The starting design was a minibinder of 89 residues, for which the model found no reliable placement on the target, a restriction endonuclease from Campylobacter (possibly just one domain of it).

Target: MILNAGYCRFKCCRYNYKKFFAKLVINRQVKHYEQTLLWCKIFLLGNSFTPHKGDDLAFALLFDMNALFESYVGNFIKKKRADVSLQHSAKHLIEDPKSFRLRPDIFLKDKFIADTKWKIIKTKDDISQADLYQLYAYGKKYNCGKLYLIYPKIDGIKQEFMKFEYEKDMQLEILYFDLENDSKNDKLIENLLA

Starting design: MKKEEFKLYSLLIVKFFREQGASEDYLERLKAGFREALNDPEADELSSVLILIISPQPGGVRVTQENVIEIRAADGSVKYIRVRSSRDQ

The two are predicted to dock like this:
């Protein structure tokens, strides 16, 4: 939910809302209510404005940040190596009945599996067990020993990566993708593709 | 929302709009709005800083109540993108 903490419940009544808002004048006396009036307008007038004076409005956007991050990182890597498979879906966790399809975000056959996660990870203790279990399942079912979790880089992190070993010949590496400077990701991607 | 998260959100959202063909004028206004909110000491821990204002202009971006973004390119072509909640259920 993108609505701010100042959001007030407004009782909705559809009768004559367009006429009601057409009579409202935004001036100095009502300036401090302007944002609230825009929100009332959005909620009471329905799906789209058909404003008489254009599309000047304040609004809340709902973004699927996990999907955006996955798409951005995946496309960045695919630009460097076109044979990378995104949202790969060849294997299942359970074979009988065949169920619970495993979908690595980024897959390169005989090289690596990587997943992107829109989470703030500063230390080892921030990593969720669910993410670790997911990557372990990928490694076992796809017979892949190079596994990566890619998080967004935040300020103040000193390490460039973290490296763990699930078992012999099965390693997990934590990588940070820099959203401020794309050129800093070139080395990260070169190492991942090597 | 913490300022660290807001910064990450703002960076990725700007990249998203740029990839969708938003005008540089819109992108500069968007960055300025994010920068102002990031520097506001009262914006910490609040989701209110995610409110975006889209000005109607040729080559601009418009959002409807149905979470559909209208992107008008400089050549007049129009692209519609459905946006879902950033929080997974």
């Amino acid at each position: 939910m993108i609505l701010n903490a100042g959001y007030c419940r407004f009782k909705c009544c559809r009768y004559n809302y367009k006429k009601f808002f057409a009579k409202l004048v935004i001036n100095r006396q009502v300036k401090h209510y302007e944002q609230t009036l825009l929100w009332c307008k959005i909620f009471l007038l329905g799906n789209s404005f058909t404003p008489h004076k254009g599309d000047d409005l304040a609004f809340a956007l709902l973004f699927d940040m996990n999907a955006l991050f996955e798409s951005y990182v995946g496309n960045f890597i695919k630009k460097k190596r076109a044979d990378v498979s995104l949202q790969h879906s060849a294997k299942h966790l359970i074979e009988d009945p065949k169920s619970f399809r495993l979908r690595p975000d980024i897959f390169l056959k005989d090289k690596f599996i990587a997943d992107t996660k829109w989470k703030i990870i500063k230390t080892k203790d921030d990593i969720s067990q669910a993410d670790l279990y997911q990557l372990y399942a990928y490694g076992k079912k796809y017979n892949c020993g190079k596994l990566y979790l890619i998080y967004p880089k935040i300020d103040g992190i000193k390490q460039e990566f973290m490296k763990f070993e699930y078992e012999k010949d099965m390693q997990l590496e934590i990588l940070y993708f820099d959203l401020e400077n794309d050129s800093k990701n070139d080395k990260l991607i070169e190492n991942l593709l090597a | 929302m913490k300022k660290e998260e807001f910064k990450l959100y703002s960076l990725l959202i700007v990249k998203f709009f740029r990839e969708q063909g938003a005008s540089e004028d819109y992108l500069e206004r968007l960055k300025a709005g994010f920068r102002e909110a990031l520097n506001d000491p009262e914006a910490d821990e609040l989701s209110s800083v995610l409110i975006l204002i889209i000005s109607p202009q040729p080559g601009g971006v418009r959002v409807t109540q149905e979470n559909v973004i209208e992107i008008r390119a400089a050549d007049g072509s129009v692209k519609y993108i459905r946006v879902r909640s950033s929080r997974d259920q």

All structures here were predicted, and each outcome came from comparing modelled interfaces, with nothing measured. Each step made two replacements in the current lead, at first the starting design. Target residues are always identified as such; all others belong to the binder.

## Step 1: positions 9 and 85

Tyr9 to Phe, in the first helix, and Ser85 to Arg, in a loop, left predicted binding about the same. Removing a hydroxyl and adding a positive charge gave no dependable pose, so there were no contacts to interpret.

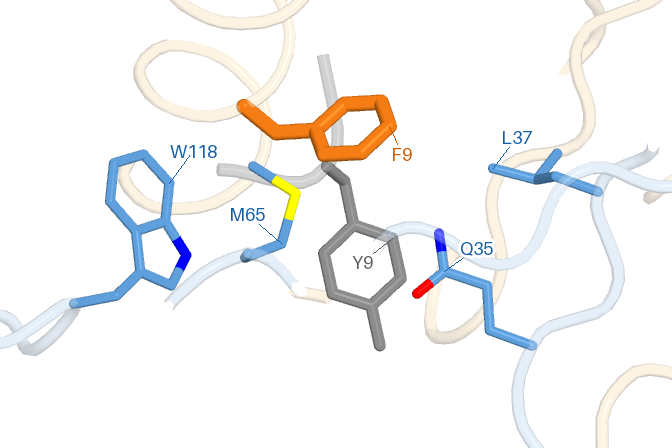
Tyr9 to Phe near the target's Met65 and Trp118, with the old side chain gray, the new one orange and target residues blue. The close-ups each come from a single predicted structure, whose polar contacts are dashed; the text follows the consensus of the predictions, so the two can differ.

## Step 2: positions 12 and 87

With Leu12 to Val and Arg87 to Ala, the design underperformed in silico. Valine is shorter than leucine and less suited to a helix, which may have mattered, but neither version docked convincingly.

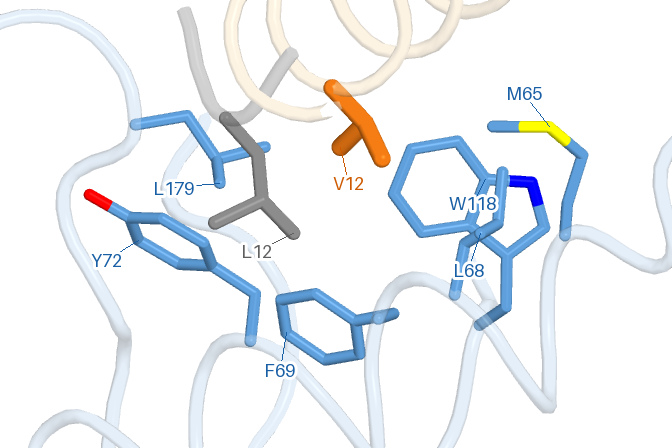
Leu12 to Val, with the target's Met65, Leu68, Phe69 and Trp118.

## Step 3: positions 12 and 53

Leu12 to Lys and Ile53 to Tyr were predicted to weaken binding. They put a charge on the first helix and a bulky ring on the first strand. Placement stayed uncertain, so no contact could account for the decline.

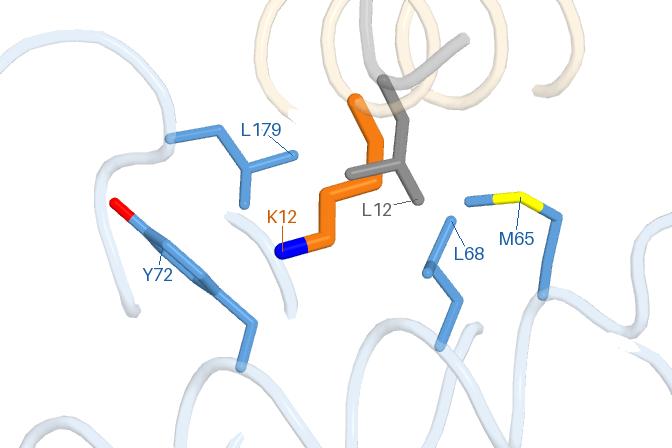
Leu12 to Lys, with the target's Met65, Leu68, Tyr72 and Leu179.

## Step 4: positions 15 and 53

After Lys15 to Glu and Ile53 to Met, the modelled interaction got weaker. One reversed a charge on the helix, and the other removed a branched side chain of the kind strands favor. Without a settled pose, either could have been responsible.

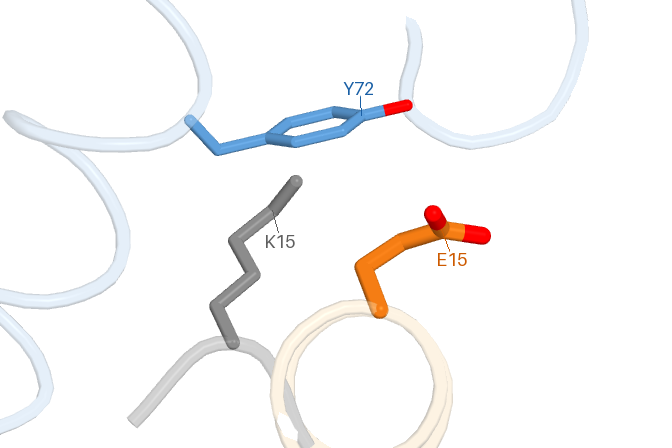
Lys15 to Glu beside the target's Tyr72.

## Step 5: positions 12 and 13

Leu12 to Phe with Ile13 to Leu was predicted to bind worse. Both helix positions stayed hydrophobic, so shape may have mattered, though no trustworthy contacts were available to show it.

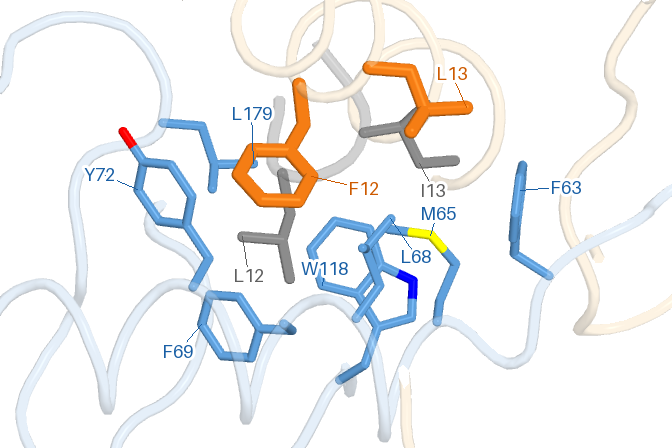
Leu12 to Phe and Ile13 to Leu, with the target's Phe63, Met65, Leu68 and Trp118.

## Step 6: positions 16 and 85

Phe16 to His and Ser85 to Asp made little difference in silico. A smaller, more polar ring on the helix and an acidic loop residue left the binder's placement unresolved.

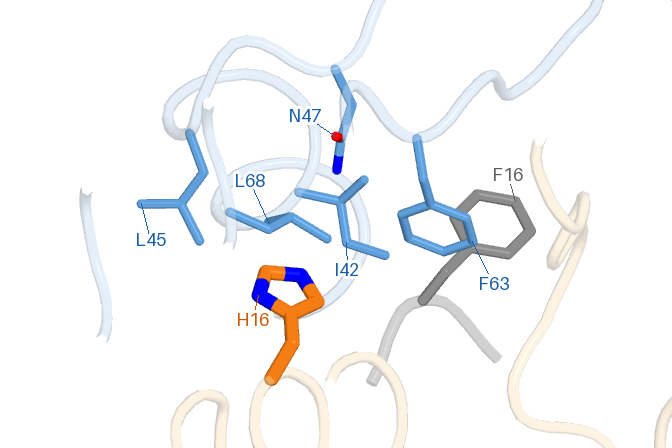
Phe16 to His, with the target's Phe63 and Leu68.

## Step 7: positions 47 and 67

Ser47 to Tyr and Asn67 to Asp left the modelled interaction essentially unchanged. With an added ring on the first strand and a negative charge on the second, the binder still found no definite site.

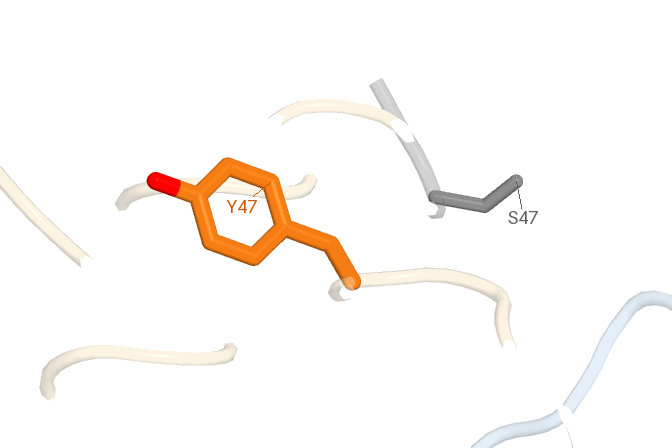
Ser47 to Tyr, with no target residue near enough to draw.

## Step 8: positions 50 and 86

Leu50 to Met and Ser86 to Lys were expected to give a similar binder. Neither the more flexible strand side chain nor the basic loop residue brought a credible pose, and the starting design remained the current lead.

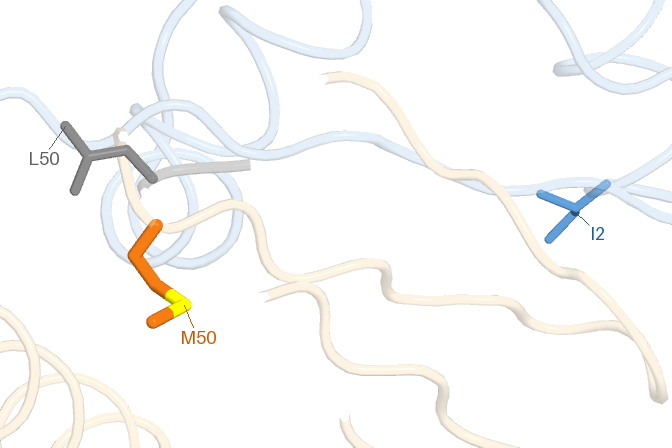
Leu50 to Met near the target's Ile2.

## Step 9: positions 16 and 46

Phe16 to His together with Leu46 to Phe was predicted to strengthen binding greatly. The previously unplaced binder now docked convincingly, with His16 against the target's Phe63 and Leu68, where its flat ring could cover hydrophobic surface. Phe46, on the first strand, made no lasting target contact.

His16 had not helped alongside Asp85 in step 6. Phe46 may therefore have acted through the binder's own fold, perhaps in concert with His16, but neither was tested alone. This design became the current lead.

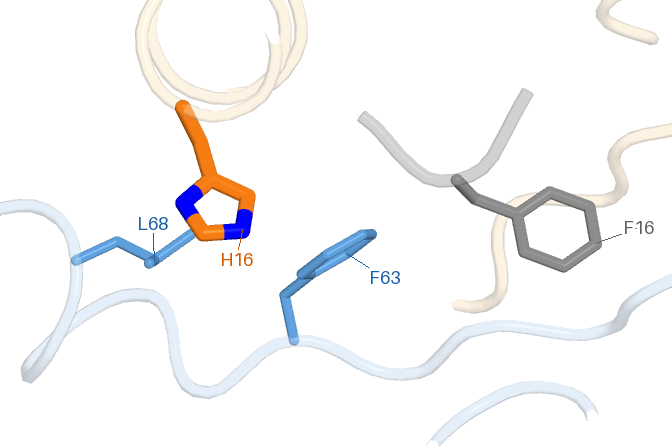
Phe16 to His, with the target's Phe63 and Leu68.

## Step 10: positions 17 and 42

Phe17 to Ser and Glu42 to Lys made the modelled interaction far weaker, and the defined pose vanished. Phe17 had rested against the target's Phe63, whereas Glu42, in a loop, had no consistent contact. Losing the aromatic ring was the likelier cause, though the charge reversal could have contributed.

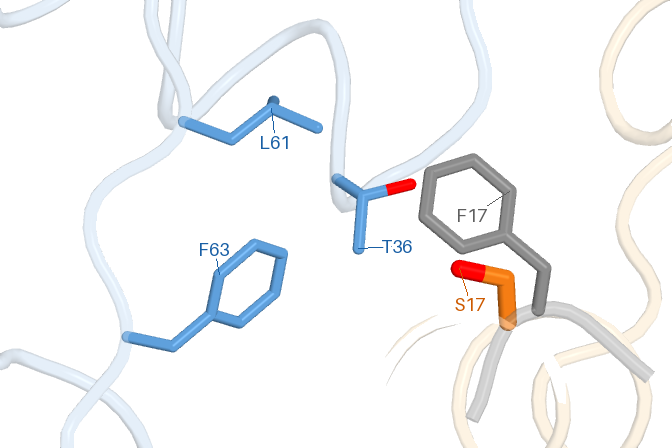
Phe17 to Ser, with the target's Leu61 and Phe63.

## Step 11: positions 13 and 17

The variant carrying Ile13 to Pro and Phe17 to Tyr was expected to be a much weaker binder. Ile13 had touched the target's Phe63 and Met65, and Phe17 the same Phe63; now the binder could not be placed reliably. Proline lacks the backbone hydrogen that a helix needs, and tyrosine's hydroxyl may have suited this oily patch poorly.

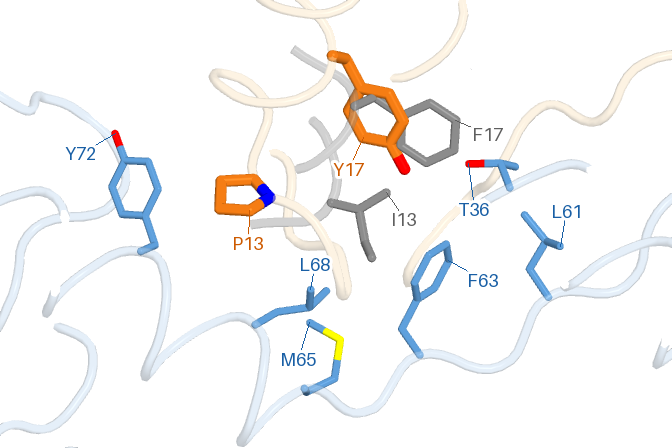
Ile13 to Pro and Phe17 to Tyr, overlaid on the earlier pose, with the target's Leu61, Phe63 and Met65.

## Step 12: positions 12 and 52

Leu12 to Pro and Leu52 to Gln were predicted to weaken binding sharply. Leu12 had nestled among the target's Met65, Leu68, Phe69, Tyr72, Trp118 and Leu179, and proline no longer reached that pocket's Phe69 or Tyr72. Leu52 had formed a backbone hydrogen bond with the target's Phe59 and leaned on its Leu61, while glutamine only grazed the target's Ala58 and Phe59.

The binder shifted, parting His16 from the target's Phe63 and Glu19 from its Tyr72. Both the helix and the strand had apparently lost their grip.

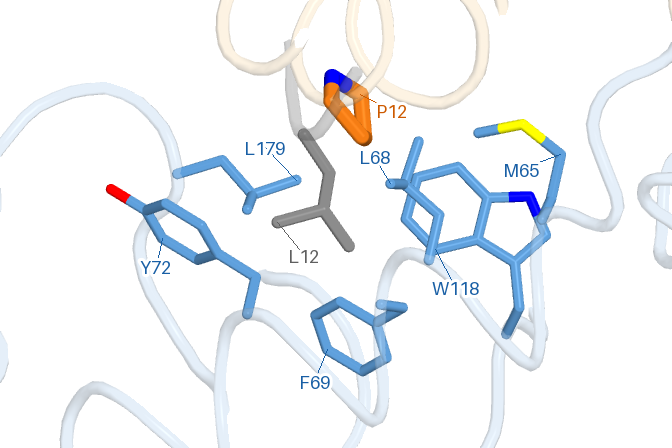
Leu12 to Pro among the target's Met65, Leu68, Phe69, Tyr72, Trp118 and Leu179.

## Step 13: positions 19 and 53

With Glu19 to Gln and Ile53 to Thr, the design outperformed the current lead in silico. Each position kept its partner: the target's Tyr72 for Gln19, and its Asp56 for Thr53. The pose moved, Val49 traded the target's Ala60 for its Leu62, and Leu50 gained contact with the target's Leu61.

Threonine keeps isoleucine's strand-friendly branching while offering a more polar neighbor to an aspartate, and glutamine removes a charge beside an aromatic ring. Either could have helped, and both were carried forward.

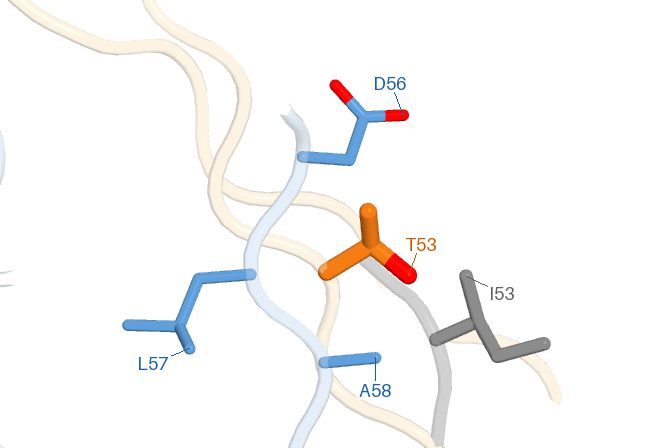
Ile53 to Thr, with the target's Asp56, Leu57 and Ala58.

## Step 14: positions 5 and 11

Glu5 to Val and Leu11 to Lys were predicted to bind worse. Val5 still touched the target's Ile120, and Lys11 kept leucine's contacts with the target's Leu179 and Glu180, adding a salt bridge to the latter. However, Glu4 lost touch with the target's Ile120. The contacts explained the decline only weakly; an exposed salt bridge may not have repaid the loss of leucine's hydrophobic bulk.

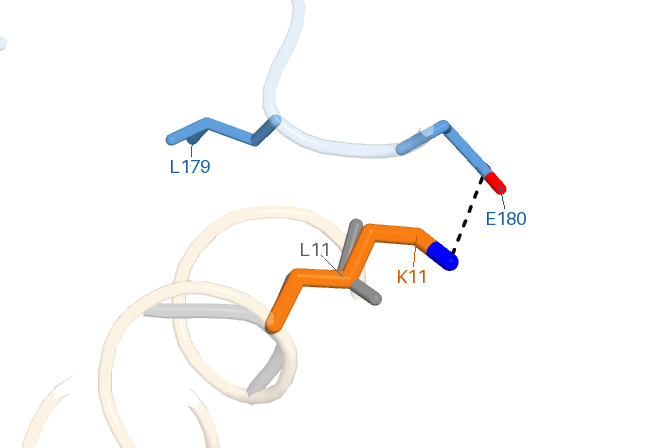
Leu11 to Lys, with the target's Leu179 and Glu180.

## Step 15: positions 4 and 65

Glu4 to Arg with Gln65 to Leu gave what was expected to be a weaker binder. Glu4 had formed a salt bridge with the target's Lys122 and touched its Ile120 and Ile154. Arginine kept the target's Ile154 but brought a like charge near that lysine, a plausible penalty. On the second strand, Leu65 reached the target's Val30, where glutamine had made no stable contact, but the pose shifted and Leu52 left the target's Leu61.

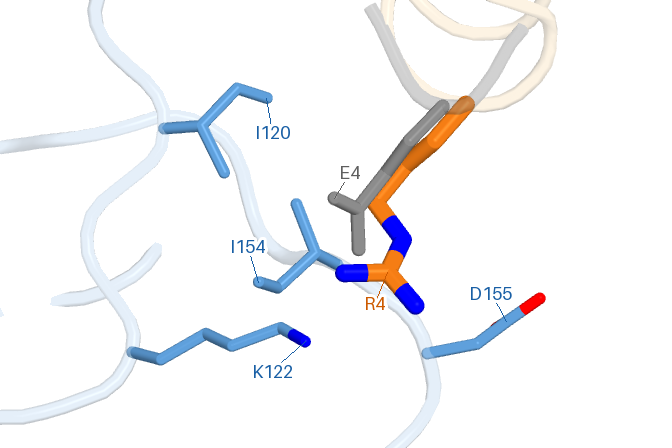
Glu4 to Arg, with the target's Ile120, Lys122, Ile154 and Asp155.

## Step 16: positions 11 and 20

Leu11 to Tyr and Gln20 to Arg left predicted binding about level. Tyr11 preserved contact with the target's Leu179 and Glu180 and hydrogen-bonded to the latter. Arg20 lay against the target's His32, which glutamine had only brushed, and Glu5 gained a hydrogen bond to the target's Trp118.

Losses seemed to offset these gains: Lys7's salt bridge to the target's Glu180, Glu4's contact with its Ile120 and Leu50's with its Leu61. The current lead stood.

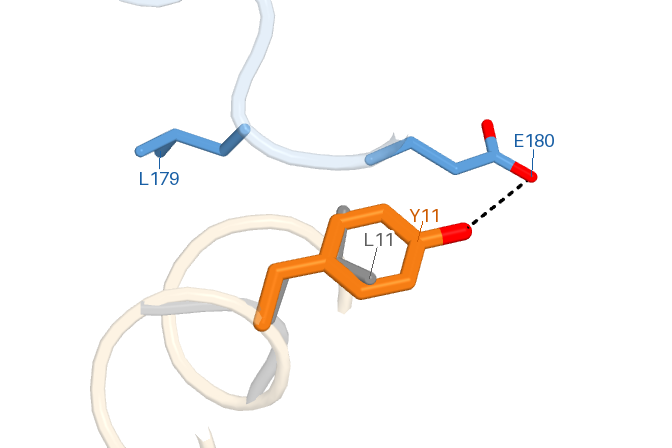
Leu11 to Tyr, with the target's Leu179 and Glu180.

## Step 17: positions 15 and 55

Lys15 to Tyr and Ser55 to Pro underperformed by a wide margin in silico. Lys15 had lain along the target's Tyr72 and Leu179, hydrogen-bonding to that tyrosine and to that leucine's backbone, and forming a salt bridge with the target's Asp182. Tyr15 merely rested on the target's Tyr72. Proline gave up Ser55's hydrogen bond to the target's Asp56.

The binder shifted too. Glu4 left the target's Ile120 and Lys122 and approached the like charge of its Asp155, which lost its salt bridge to Lys7. Losing polar anchors on both helix and strand probably unseated the interface.

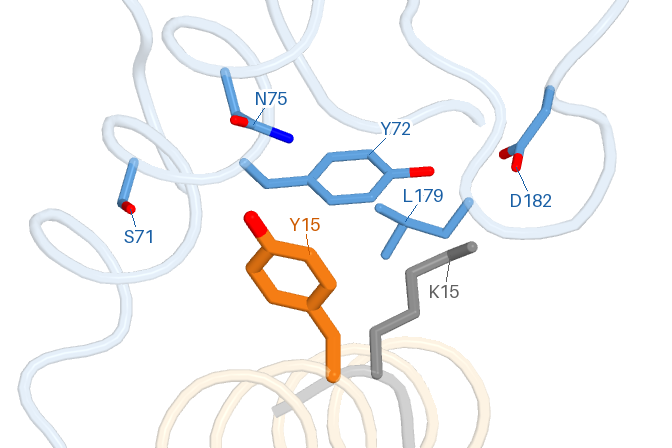
Lys15 to Tyr, with the target's Tyr72, Leu179 and Asp182.

## The final design

The best design came from step 13 and carried Phe16 to His, Glu19 to Gln, Leu46 to Phe and Ile53 to Thr. It had a confidently modelled interface and was predicted to bind far better than the start.

Final design: MKKEEFKLYSLLIVKHFRQQGASEDYLERLKAGFREALNDPEADEFSSVLILTISPQPGGVRVTQENVIEIRAADGSVKYIRVRSSRDQ

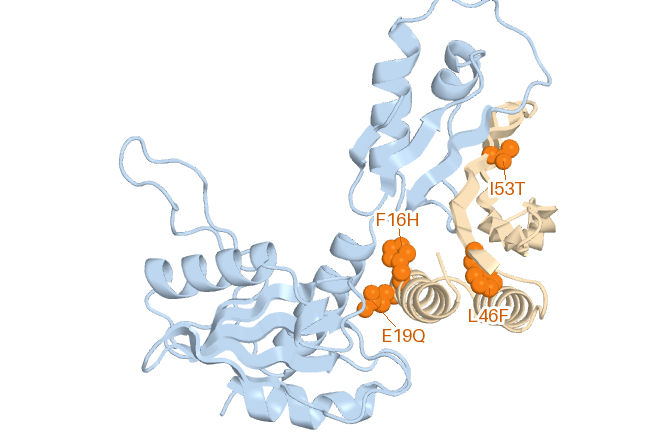
The final complex, with the target pale blue, the binder pale orange and side chains that differ from the start as orange spheres.

Because replacements came in pairs, preferences at single positions remain inferences. The predictions favored a binder whose first helix covered the target's hydrophobic patch. Leu12 sat at the center, and every variant replacing it fared worse, suggesting a need for a medium-sized, helix-friendly aliphatic side chain. Leu8 covered the target's Trp118, Pro152 and Leu179, Tyr9 its Met65, and Ile13, His16 and Phe17 gathered around its Phe63. The best design also had neutral glutamine at 19 and, away from the interface, phenylalanine at 46.

Around that patch, the predictions favored complementary charges: Glu4 for the target's Lys122, Lys7 for its Asp155 and Glu180, and Lys15 for its Asp182. They also favored an intact first strand, with Leu50, Leu52 and Ile54 making backbone hydrogen bonds to the target's Leu61, Phe59 and Leu57, respectively, and small polar residues at 53 and 55 beside its Asp56.

The modelled results argued against proline within the helix or at 55, polar groups at 12, 17 or 52, charge reversal at 4 or 15, and new polar contacts gained at the expense of existing ones.